# Reading an antibody interface with a staphylococcal DUF2187 protein

The target, a DUF2187 domain-containing protein from Staphylococcus: MKIRDLNIDDYVIVYDIGKGENSEGMTVVGRVIDLIFNDENTNFAEINSMGNLYTITDNNYFDLWSNYIESKT

The starting antibody Fv: VH: EVQLVQSGAEVKKPGASVKVSCKASGYTDDDYDIHWVRQAPGQGLEWIGGITVFVGFPFYRRKFQGRVTMTADTSTSTVYMELSSLRSEDTAVYYCARVHMYSTARFEYWGQGTLVTVSS VL: DVQVTQSPSSLSASVGDRVTITCRSSQSPVSSHTEYGLSWYLHKPGKAPQLLIYEASKRASGVPDRFSGSGSGTDFTLTISSLQPEDFATYYCQQNKDFPYTFGQGTKVEIK

Modelled complex:
Amino acid sequence: MKIRDLNIDDYVIVYDIGKGENSEGMTVVGRVIDLIFNDENTNFAEINSMGNLYTITDNNYFDLWSNYIESKT
Amino acid sequence: EVQLVQSGAEVKKPGASVKVSCKASGYTDDDYDIHWVRQAPGQGLEWIGGITVFVGFPFYRRKFQGRVTMTADTSTSTVYMELSSLRSEDTAVYYCARVHMYSTARFEYWGQGTLVTVSS
Amino acid sequence: DVQVTQSPSSLSASVGDRVTITCRSSQSPVSSHTEYGLSWYLHKPGKAPQLLIYEASKRASGVPDRFSGSGSGTDFTLTISSLQPEDFATYYCQQNKDFPYTFGQGTKVEIK
Repeated sequence: MKIRDLNIDDYVIVYDIGKGENSEGMTVVGRVIDLIFNDENTNFAEINSMGNLYTITDNNYFDLWSNYIESKT
Repeated sequence: EVQLVQSGAEVKKPGASVKVSCKASGYTDDDYDIHWVRQAPGQGLEWIGGITVFVGFPFYRRKFQGRVTMTADTSTSTVYMELSSLRSEDTAVYYCARVHMYSTARFEYWGQGTLVTVSS
Repeated sequence: DVQVTQSPSSLSASVGDRVTITCRSSQSPVSSHTEYGLSWYLHKPGKAPQLLIYEASKRASGVPDRFSGSGSGTDFTLTISSLQPEDFATYYCQQNKDFPYTFGQGTKVEIK
């Protein structure tokens, strides 16, 4: 899944919020509230998860919530 | 216009469970999230956790992990919080609060509170 | 986890006084949008908490303009410019930039 495939108001599951050298990160589910598409630079999505704002890129591990639910059937 | 109406007061014995409901009524035309906050007698406010109501995905404060379950029934616009293995220190007023889907976590709308008393 | 500490724990004031309550966060509650995840609430016995200030300085809908919030970094202030009888309450700051959300211990404002 790529940031360019997202739309405003999509729900996404993101597995790696805050992942880094000293953290395995956390899984959040949030709503896409902003998208920034760049032709030659990194694409960004801003998601709102229960009032927390997170920025994600193509380097994050994420999927549409609808895909996640379908995988559980 | 938006109102959050909680279930009534509960008296429980230690070791029991309690399930508190929070029903959104009035004009709720957007997606929302519900958080739960409690206040024990003589204490400050304590955040318990929250739930993304549309998808039913909860997040719990670590202290409550394993004892709390939050669920949503979108057909009735109702969120539930169940707290198990009750102790006397769980005696508190429990509040639900709403966060709008485009807002940072600001609790503009609150339920009236539900007193849960845990006594032997 | 981000902790917030309020000062003072209580105060007494007269109607018309200027009241200042401070909140210190153990880490700056800054988002990528330079918004502070810091809110102020008013709480009266038997009532639900009421949001006063969000994002450090923004007044919630319907909140009188005698309430203002300020601050940056880790230090934040709630000011009541002219205390009214209905302002007798306990005030809480809250950091809400990330989980777990944490409240200050509260400041009880008593009217003489």

The site spans strand residues Y11, V29, R31, I33, N48, S49, N52 and L53, loop residues T27, M50 and G51, and helical residues W65 and Y68. At the start, the heavy chain covers Y11, R31 and W65, while both chains meet the stretch around M50.

Binder residues carry H: or L: for the heavy or light chain and are numbered sequentially along each; target residues have no prefix. All structures and binding changes here are computed, not measured. Each trial mutates the incumbent, the best design so far, and its mutations carry forward only if the variant replaces it.

## CDR-L3 beside N52

Q: In trial 1, what does L:D98->W do to affinity for the target?

A: It reduces predicted affinity. L:D98 hydrogen-bonds to N52 and Y54, and a bulky indole probably cannot stand in for that small polar group. The variant cannot be placed reliably, so its contacts are unknown.

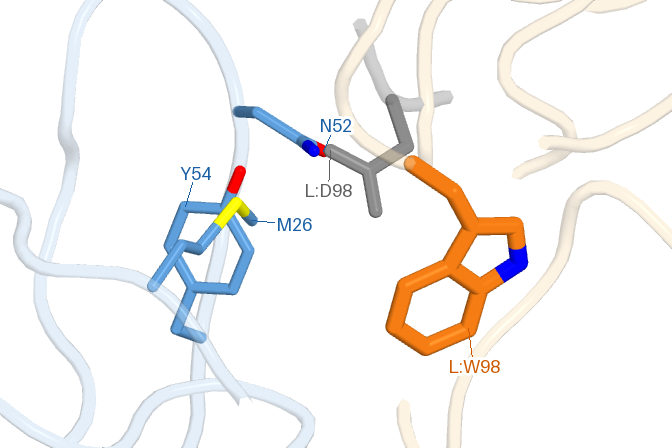
L:D98->W is shown near M26, N52 and Y54, with the old side chain gray, the new one orange and target residues blue. Dashes in these pictures mark polar contacts in a single prediction; the description keeps to bonds found in a majority of the models.

Q: Is L:D98->Y, in trial 2, good or bad news for binding?

A: It is bad news for predicted binding. Tyrosine offers a hydroxyl, but the pose is again uncertain. Both results suggest that large aromatics fit poorly beside N52 and Y54.

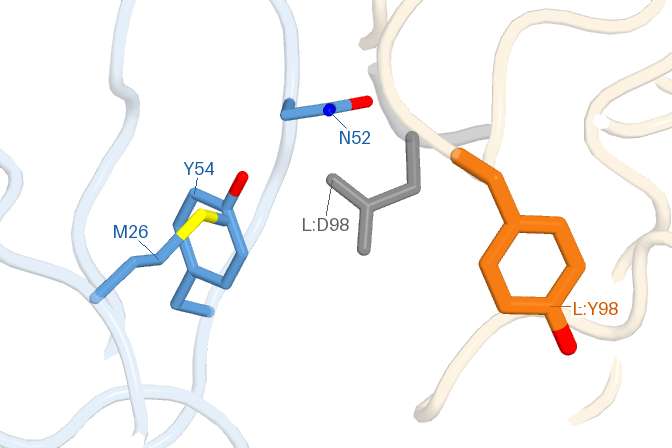
L:D98->Y is shown near M26, N52 and Y54.

## CDR-H2 and the CDR3 loops

Q: Trial 3 differs from the incumbent only by H:F57->W. How does its affinity compare?

A: Predicted affinity is higher, and this becomes the incumbent. H:F57 rests against V29 and W65; tryptophan keeps both and reaches T27, so its broader ring plausibly covers this largely nonpolar patch better. H:D33 also gains a hydrogen bond to the M50 backbone.

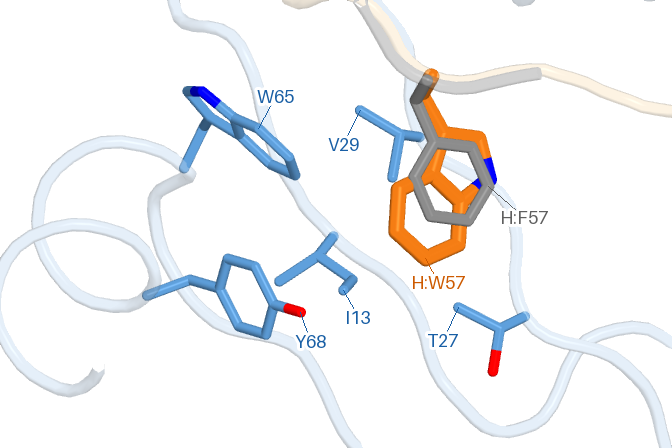
H:F57->W is shown with I13, T27, V29, W65 and Y68.

Q: Should H:M101->D, in trial 4, raise or lower binding?

A: It is expected to lower it. Methionine lies against R31, whereas aspartate only grazes it despite the opposite charge, perhaps because it is too short. The contacts of H:T52 with M50 and H:T104 with L53 also go, as does the H:Y102 hydrogen bond to D9.

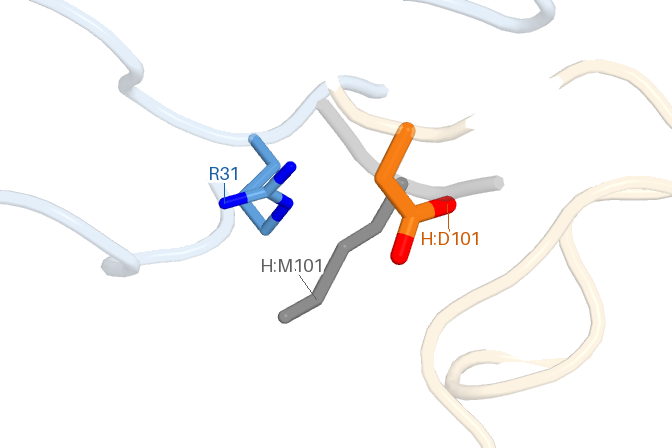
H:M101->D is shown beside R31.

Q: In trial 5, what does H:W57->M/H:Y102->H do to affinity?

A: Predicted affinity falls sharply. The mutations remove the ring covering T27, V29 and W65, and the tyrosine that bonds to D9 and leans on I33. No dependable pose emerges, and either loss could be responsible.

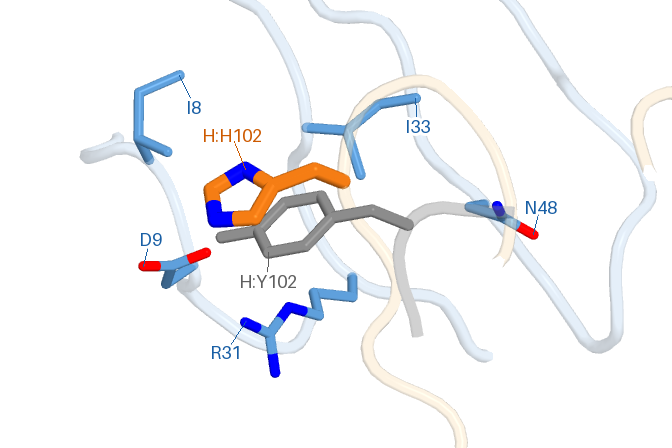
H:Y102->H is shown with D9, R31, I33 and N48.

Q: Is H:A105->N/L:K97->S, in trial 6, good or bad news for binding?

A: The prediction is very bad news. H:A105 sits against G51, their backbones hydrogen-bonded, while L:K97 only brushes N52. So close an approach may leave no room for asparagine, but the pose is unresolved and neither mutation is tested alone.

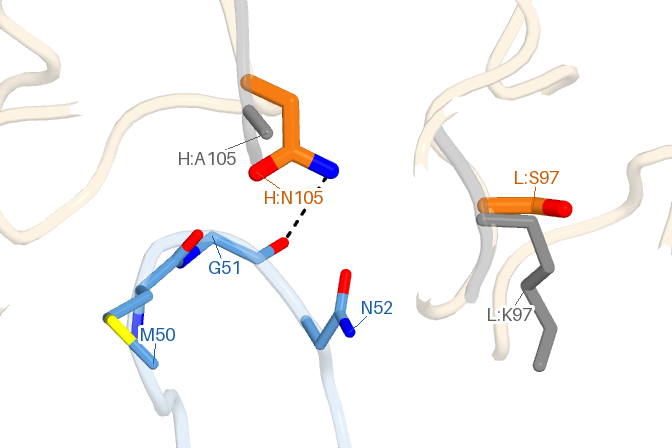
H:A105->N/L:K97->S is shown with M50, G51 and N52.

Q: Imagine the incumbent with H:W57->L/H:S103->P/H:T104->Y, as in trial 7. How does its affinity compare?

A: Computed affinity is far lower. Leucine offers less surface than tryptophan, proline may disturb the H:S103 backbone bond to N48, and tyrosine adds bulk where H:T104 meets L53. Without a trustworthy pose, these remain possibilities.

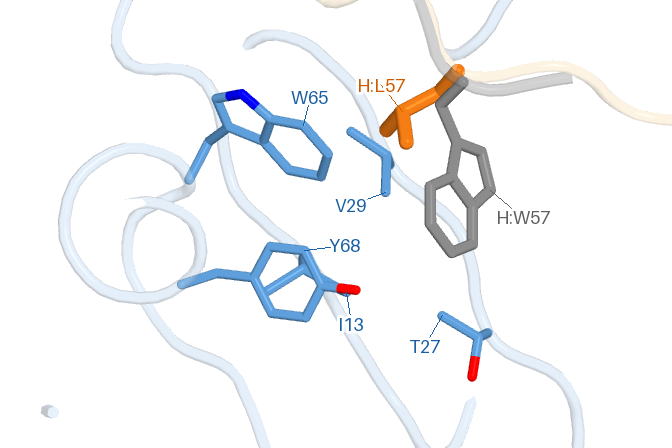
H:W57->L, laid onto the earlier design's pose, is shown with T27, V29 and W65.

## Around Y11, R31 and M50

Q: Should H:D31->G/L:D98->G, in trial 8, raise or lower binding?

A: It is predicted to lower it. H:D31 has a hydrogen bond to Y11 and a salt bridge with R31, and glycine makes neither. L:D98 by now only skims N52, as does its replacement. H:W57 gains I13, while H:T104 loses L53. The missing polar bonds are a plausible cause, though not isolated.

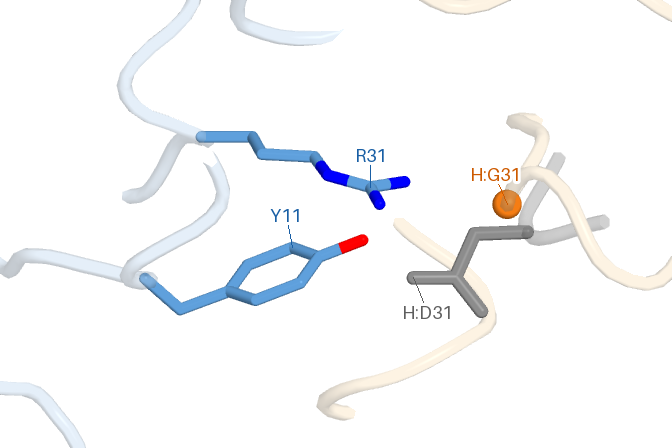
H:D31->G is shown with Y11 and R31.

Q: In trial 9, what does H:V55->I do to affinity?

A: It reduces modelled affinity. Both side chains nestle against Y11 and W65, so the contacts do not explain the loss. The space may simply suit the smaller valine.

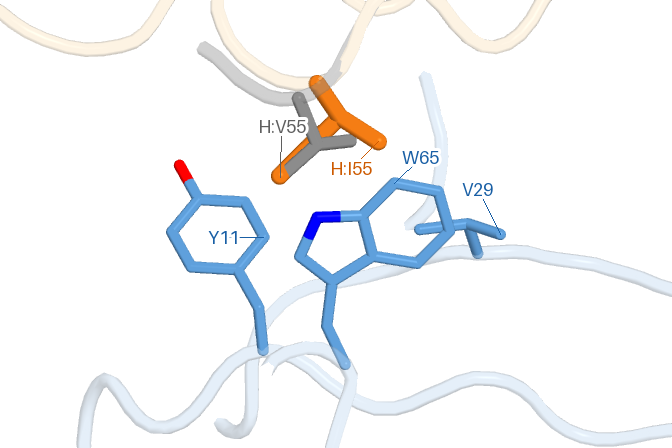
H:V55->I is shown with Y11, V29 and W65.

Q: Is H:D33->E/H:T52->K/H:F54->M, in trial 10, good or bad news for binding?

A: It is very bad news for predicted binding. H:D33 and H:T52 both touch M50, the former also bonding to its backbone, and H:F54 rests on Y11. Longer charged side chains might crowd M50, but the pose is uncertain and the effects cannot be separated.

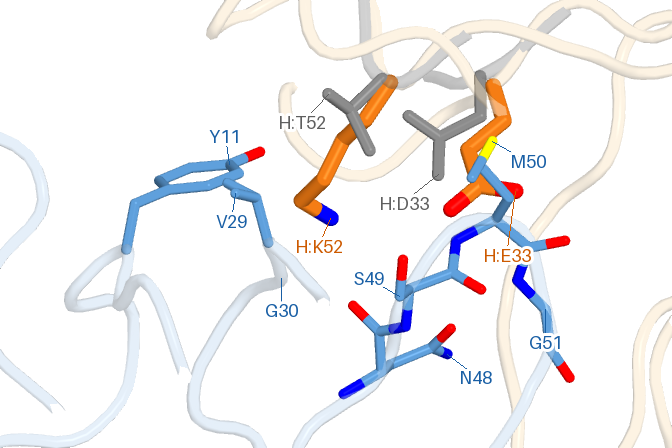
H:D33->E/H:T52->K, laid onto the earlier design's pose, is shown with Y11, V29, N48 and M50.

## CDR-L1 and the heavy-chain loops

Q: Trial 11 differs from the incumbent only by L:S31->H. How does its affinity compare?

A: Predicted affinity is roughly unchanged, so the incumbent stays. Serine has no lasting contact with the target, and histidine just reaches L53, consistent with a peripheral position. H:Y102 picks up contact with R31 to no evident benefit.

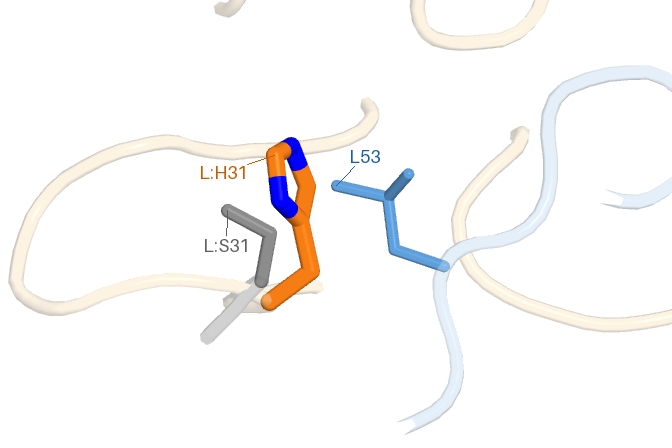
L:S31->H is shown near L53.

Q: Should H:M101->T/H:Y102->W/L:S32->T, in trial 12, raise or lower binding?

A: It is expected to raise it, and all three mutations join the incumbent. Where methionine lies against R31, H:T101 hydrogen-bonds to it, and its backbone bonds to N48. H:W102 gives up the D9 bond and only grazes R31, I33 and N48. L:T32, like serine, brushes E46 and T55. A neutral hydroxyl may suit R31 here better than methionine or trial 4's aspartate, but the credit belongs to the set.

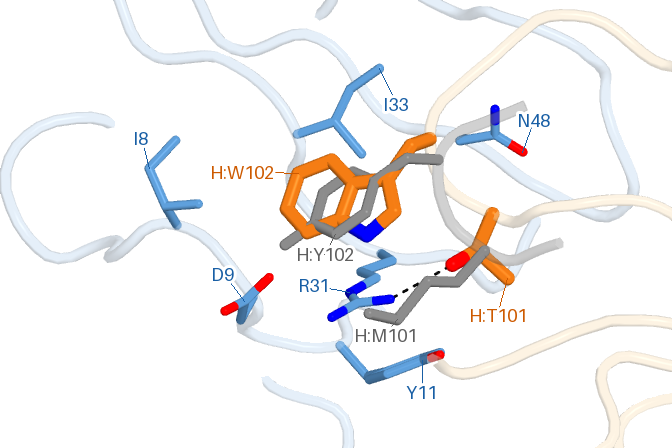
H:M101->T/H:Y102->W is shown with D9, R31, I33 and N48.

Q: In trial 13, what does H:T104->L/L:H33->L/L:Y101->M do to affinity?

A: It leaves predicted affinity about the same, and the incumbent stands. H:L104 keeps the L53 contact, and L:L33 stays against E46 without histidine's hydrogen bond. L:M101 loses tyrosine's bonds to N52 and the M50 backbone. New packing, of H:W57 with V28 and M50 and of L:T32 with T55, may compensate.

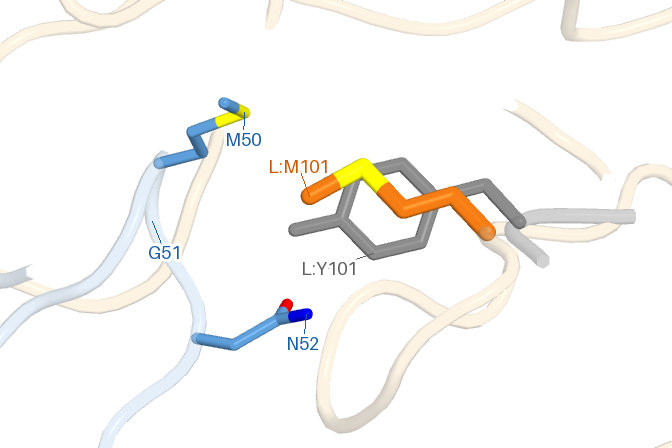
L:Y101->M is shown with M50, G51 and N52.

Q: Is H:D33->W, in trial 14, good or bad news for binding?

A: It is very bad news for modelled binding. Tryptophan touches N48 and G51 as well as M50, but forfeits aspartate's hydrogen bond to the M50 backbone. Extra contact apparently cannot replace a compact polar fit, which agrees with trial 10.

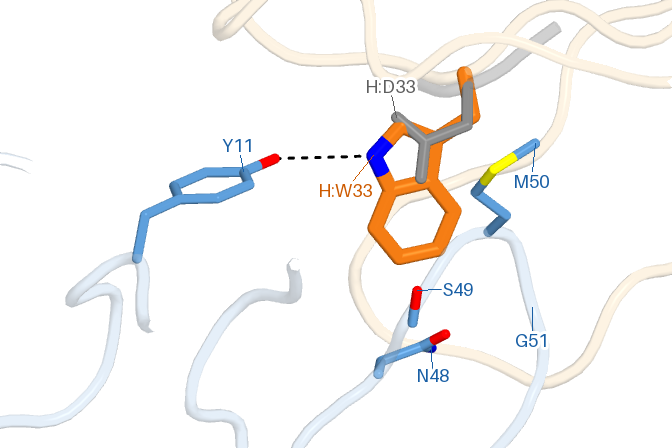
H:D33->W is shown with N48, S49, M50 and G51.

Q: Imagine the incumbent with L:H33->Y/L:N96->D, as in trial 15. How does its affinity compare?

A: Predicted affinity is much lower. L:H33 touches and hydrogen-bonds to E46, whereas tyrosine finds no stable partner. L:N96 skims N52, and aspartate skims G51 and N52. Because trial 13 tolerates losing the E46 bond, tyrosine's bulk or the new charge may matter more than that loss.

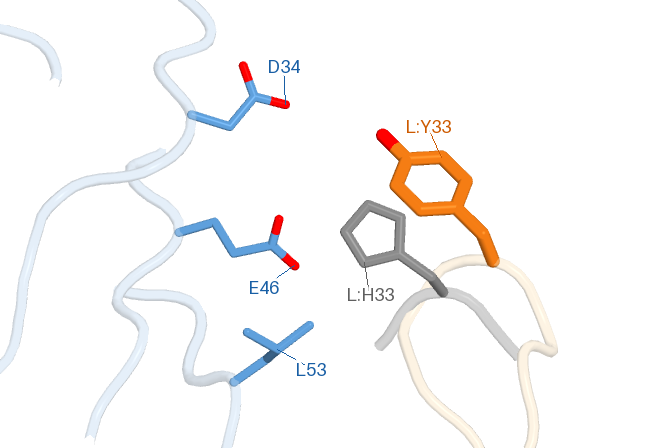
L:H33->Y is shown with D34, E46 and L53.

## The Y11 and L53 surfaces

Q: Should H:F54->E/L:S31->H, in trial 16, raise or lower binding?

A: It is predicted to raise it, and both mutations enter the incumbent. Glutamate rests on Y11 as phenylalanine does, and neither L:S31 nor L:H31 holds a target contact, so the contacts leave the gain unexplained. Trial 11's neutral result, on an earlier incumbent, points tentatively to H:E54, whose charge might suit a surface that includes R31.

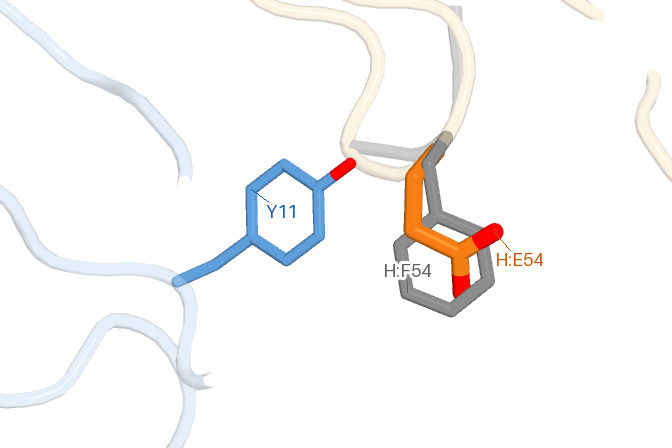
H:F54->E is shown beside Y11.

Q: In trial 17, what does H:T104->V/L:H33->N do to affinity?

A: Computed affinity hardly moves, and neither mutation is kept. Valine meets L53 as the similarly shaped threonine does, suggesting the hydroxyl is dispensable. L:H33 has no persistent target contact in this incumbent, nor does asparagine.

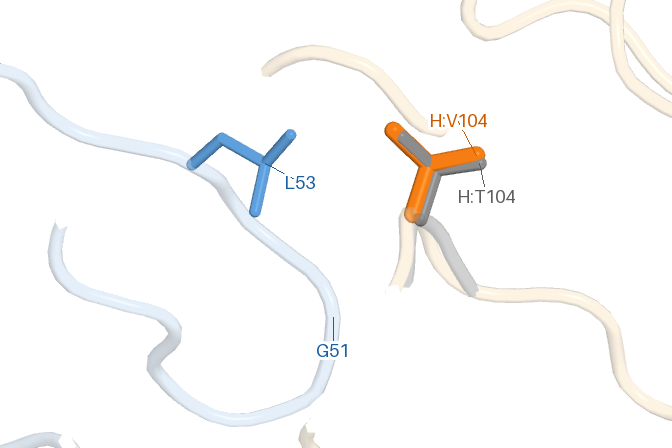
H:T104->V is shown with G51 and L53.

Q: Is H:V55->I, made on the present incumbent in trial 18, good or bad news for binding?

A: It is bad news for predicted binding, as in trial 9. Isoleucine still meets Y11 and W65. H:E54 gains a hydrogen bond to Y11 and H:W57 gains V28 and M50, but H:D30 loses its salt bridge with R31, and H:D31 its bond and packing with Y11. The added carbon may shift the neighboring loops unfavorably.

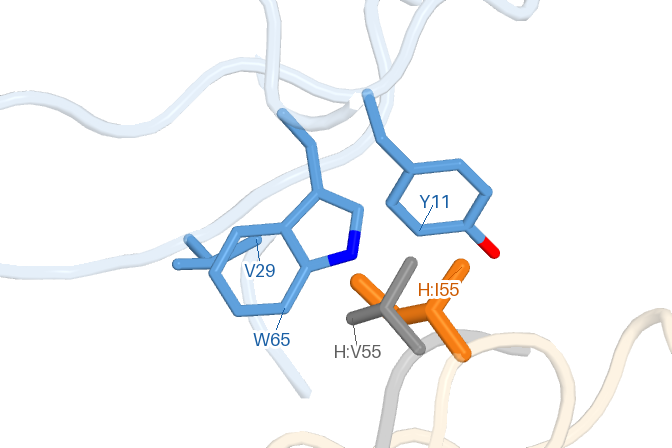
H:V55->I is shown with Y11, V29 and W65.

## The whole interface

The best design comes from trial 16 and is predicted to bind far better than the start. It carries H:F54->E/H:F57->W/H:M101->T/H:Y102->W/L:S31->H/L:S32->T.

Its sequence: VH: EVQLVQSGAEVKKPGASVKVSCKASGYTDDDYDIHWVRQAPGQGLEWIGGITVEVGWPFYRRKFQGRVTMTADTSTSTVYMELSSLRSEDTAVYYCARVHTWSTARFEYWGQGTLVTVSS VL: DVQVTQSPSSLSASVGDRVTITCRSSQSPVHTHTEYGLSWYLHKPGKAPQLLIYEASKRASGVPDRFSGSGSGTDFTLTISSLQPEDFATYYCQQNKDFPYTFGQGTKVEIK

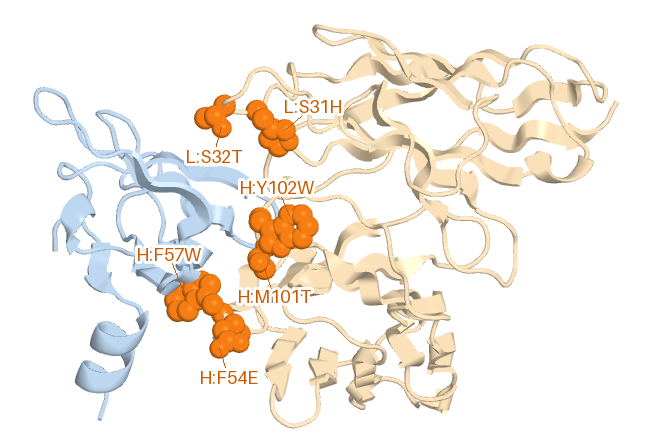
The final complex is shown with the target pale blue, the binder pale orange and side chains that differ from the start as orange spheres.

The predictions favor a binder that surrounds M50 and hydrogen-bonds to the nearby backbone. H:D33, H:H35 and L:Y101 bond to the M50 backbone, while H:T52, H:F59, H:V99 and L:F99 pack around the residue. CDR-H3 uses its own backbone to hold N48, through H:T101 and H:S103, and G51, through the small H:A105.

Over T27, V29 and W65, the predictions favor a broad aromatic at H:57, with valine rather than isoleucine at H:55. Around Y11 and R31 they favor acidic H:D30, H:D31 and H:E54 with neutral, polar H:T101, though that evidence comes from contacts and combined mutations. H:104 appears to accept threonine, valine or leucine against L53.

The changes to avoid, as predicted from single mutations, are tryptophan at H:33, large aromatics at L:98, aspartate at H:101 and isoleucine at H:55. Combined mutations also caution against shrinking H:57, removing the acid at H:31, enlarging H:52 or H:105, and pairing L:Y33 with L:D96.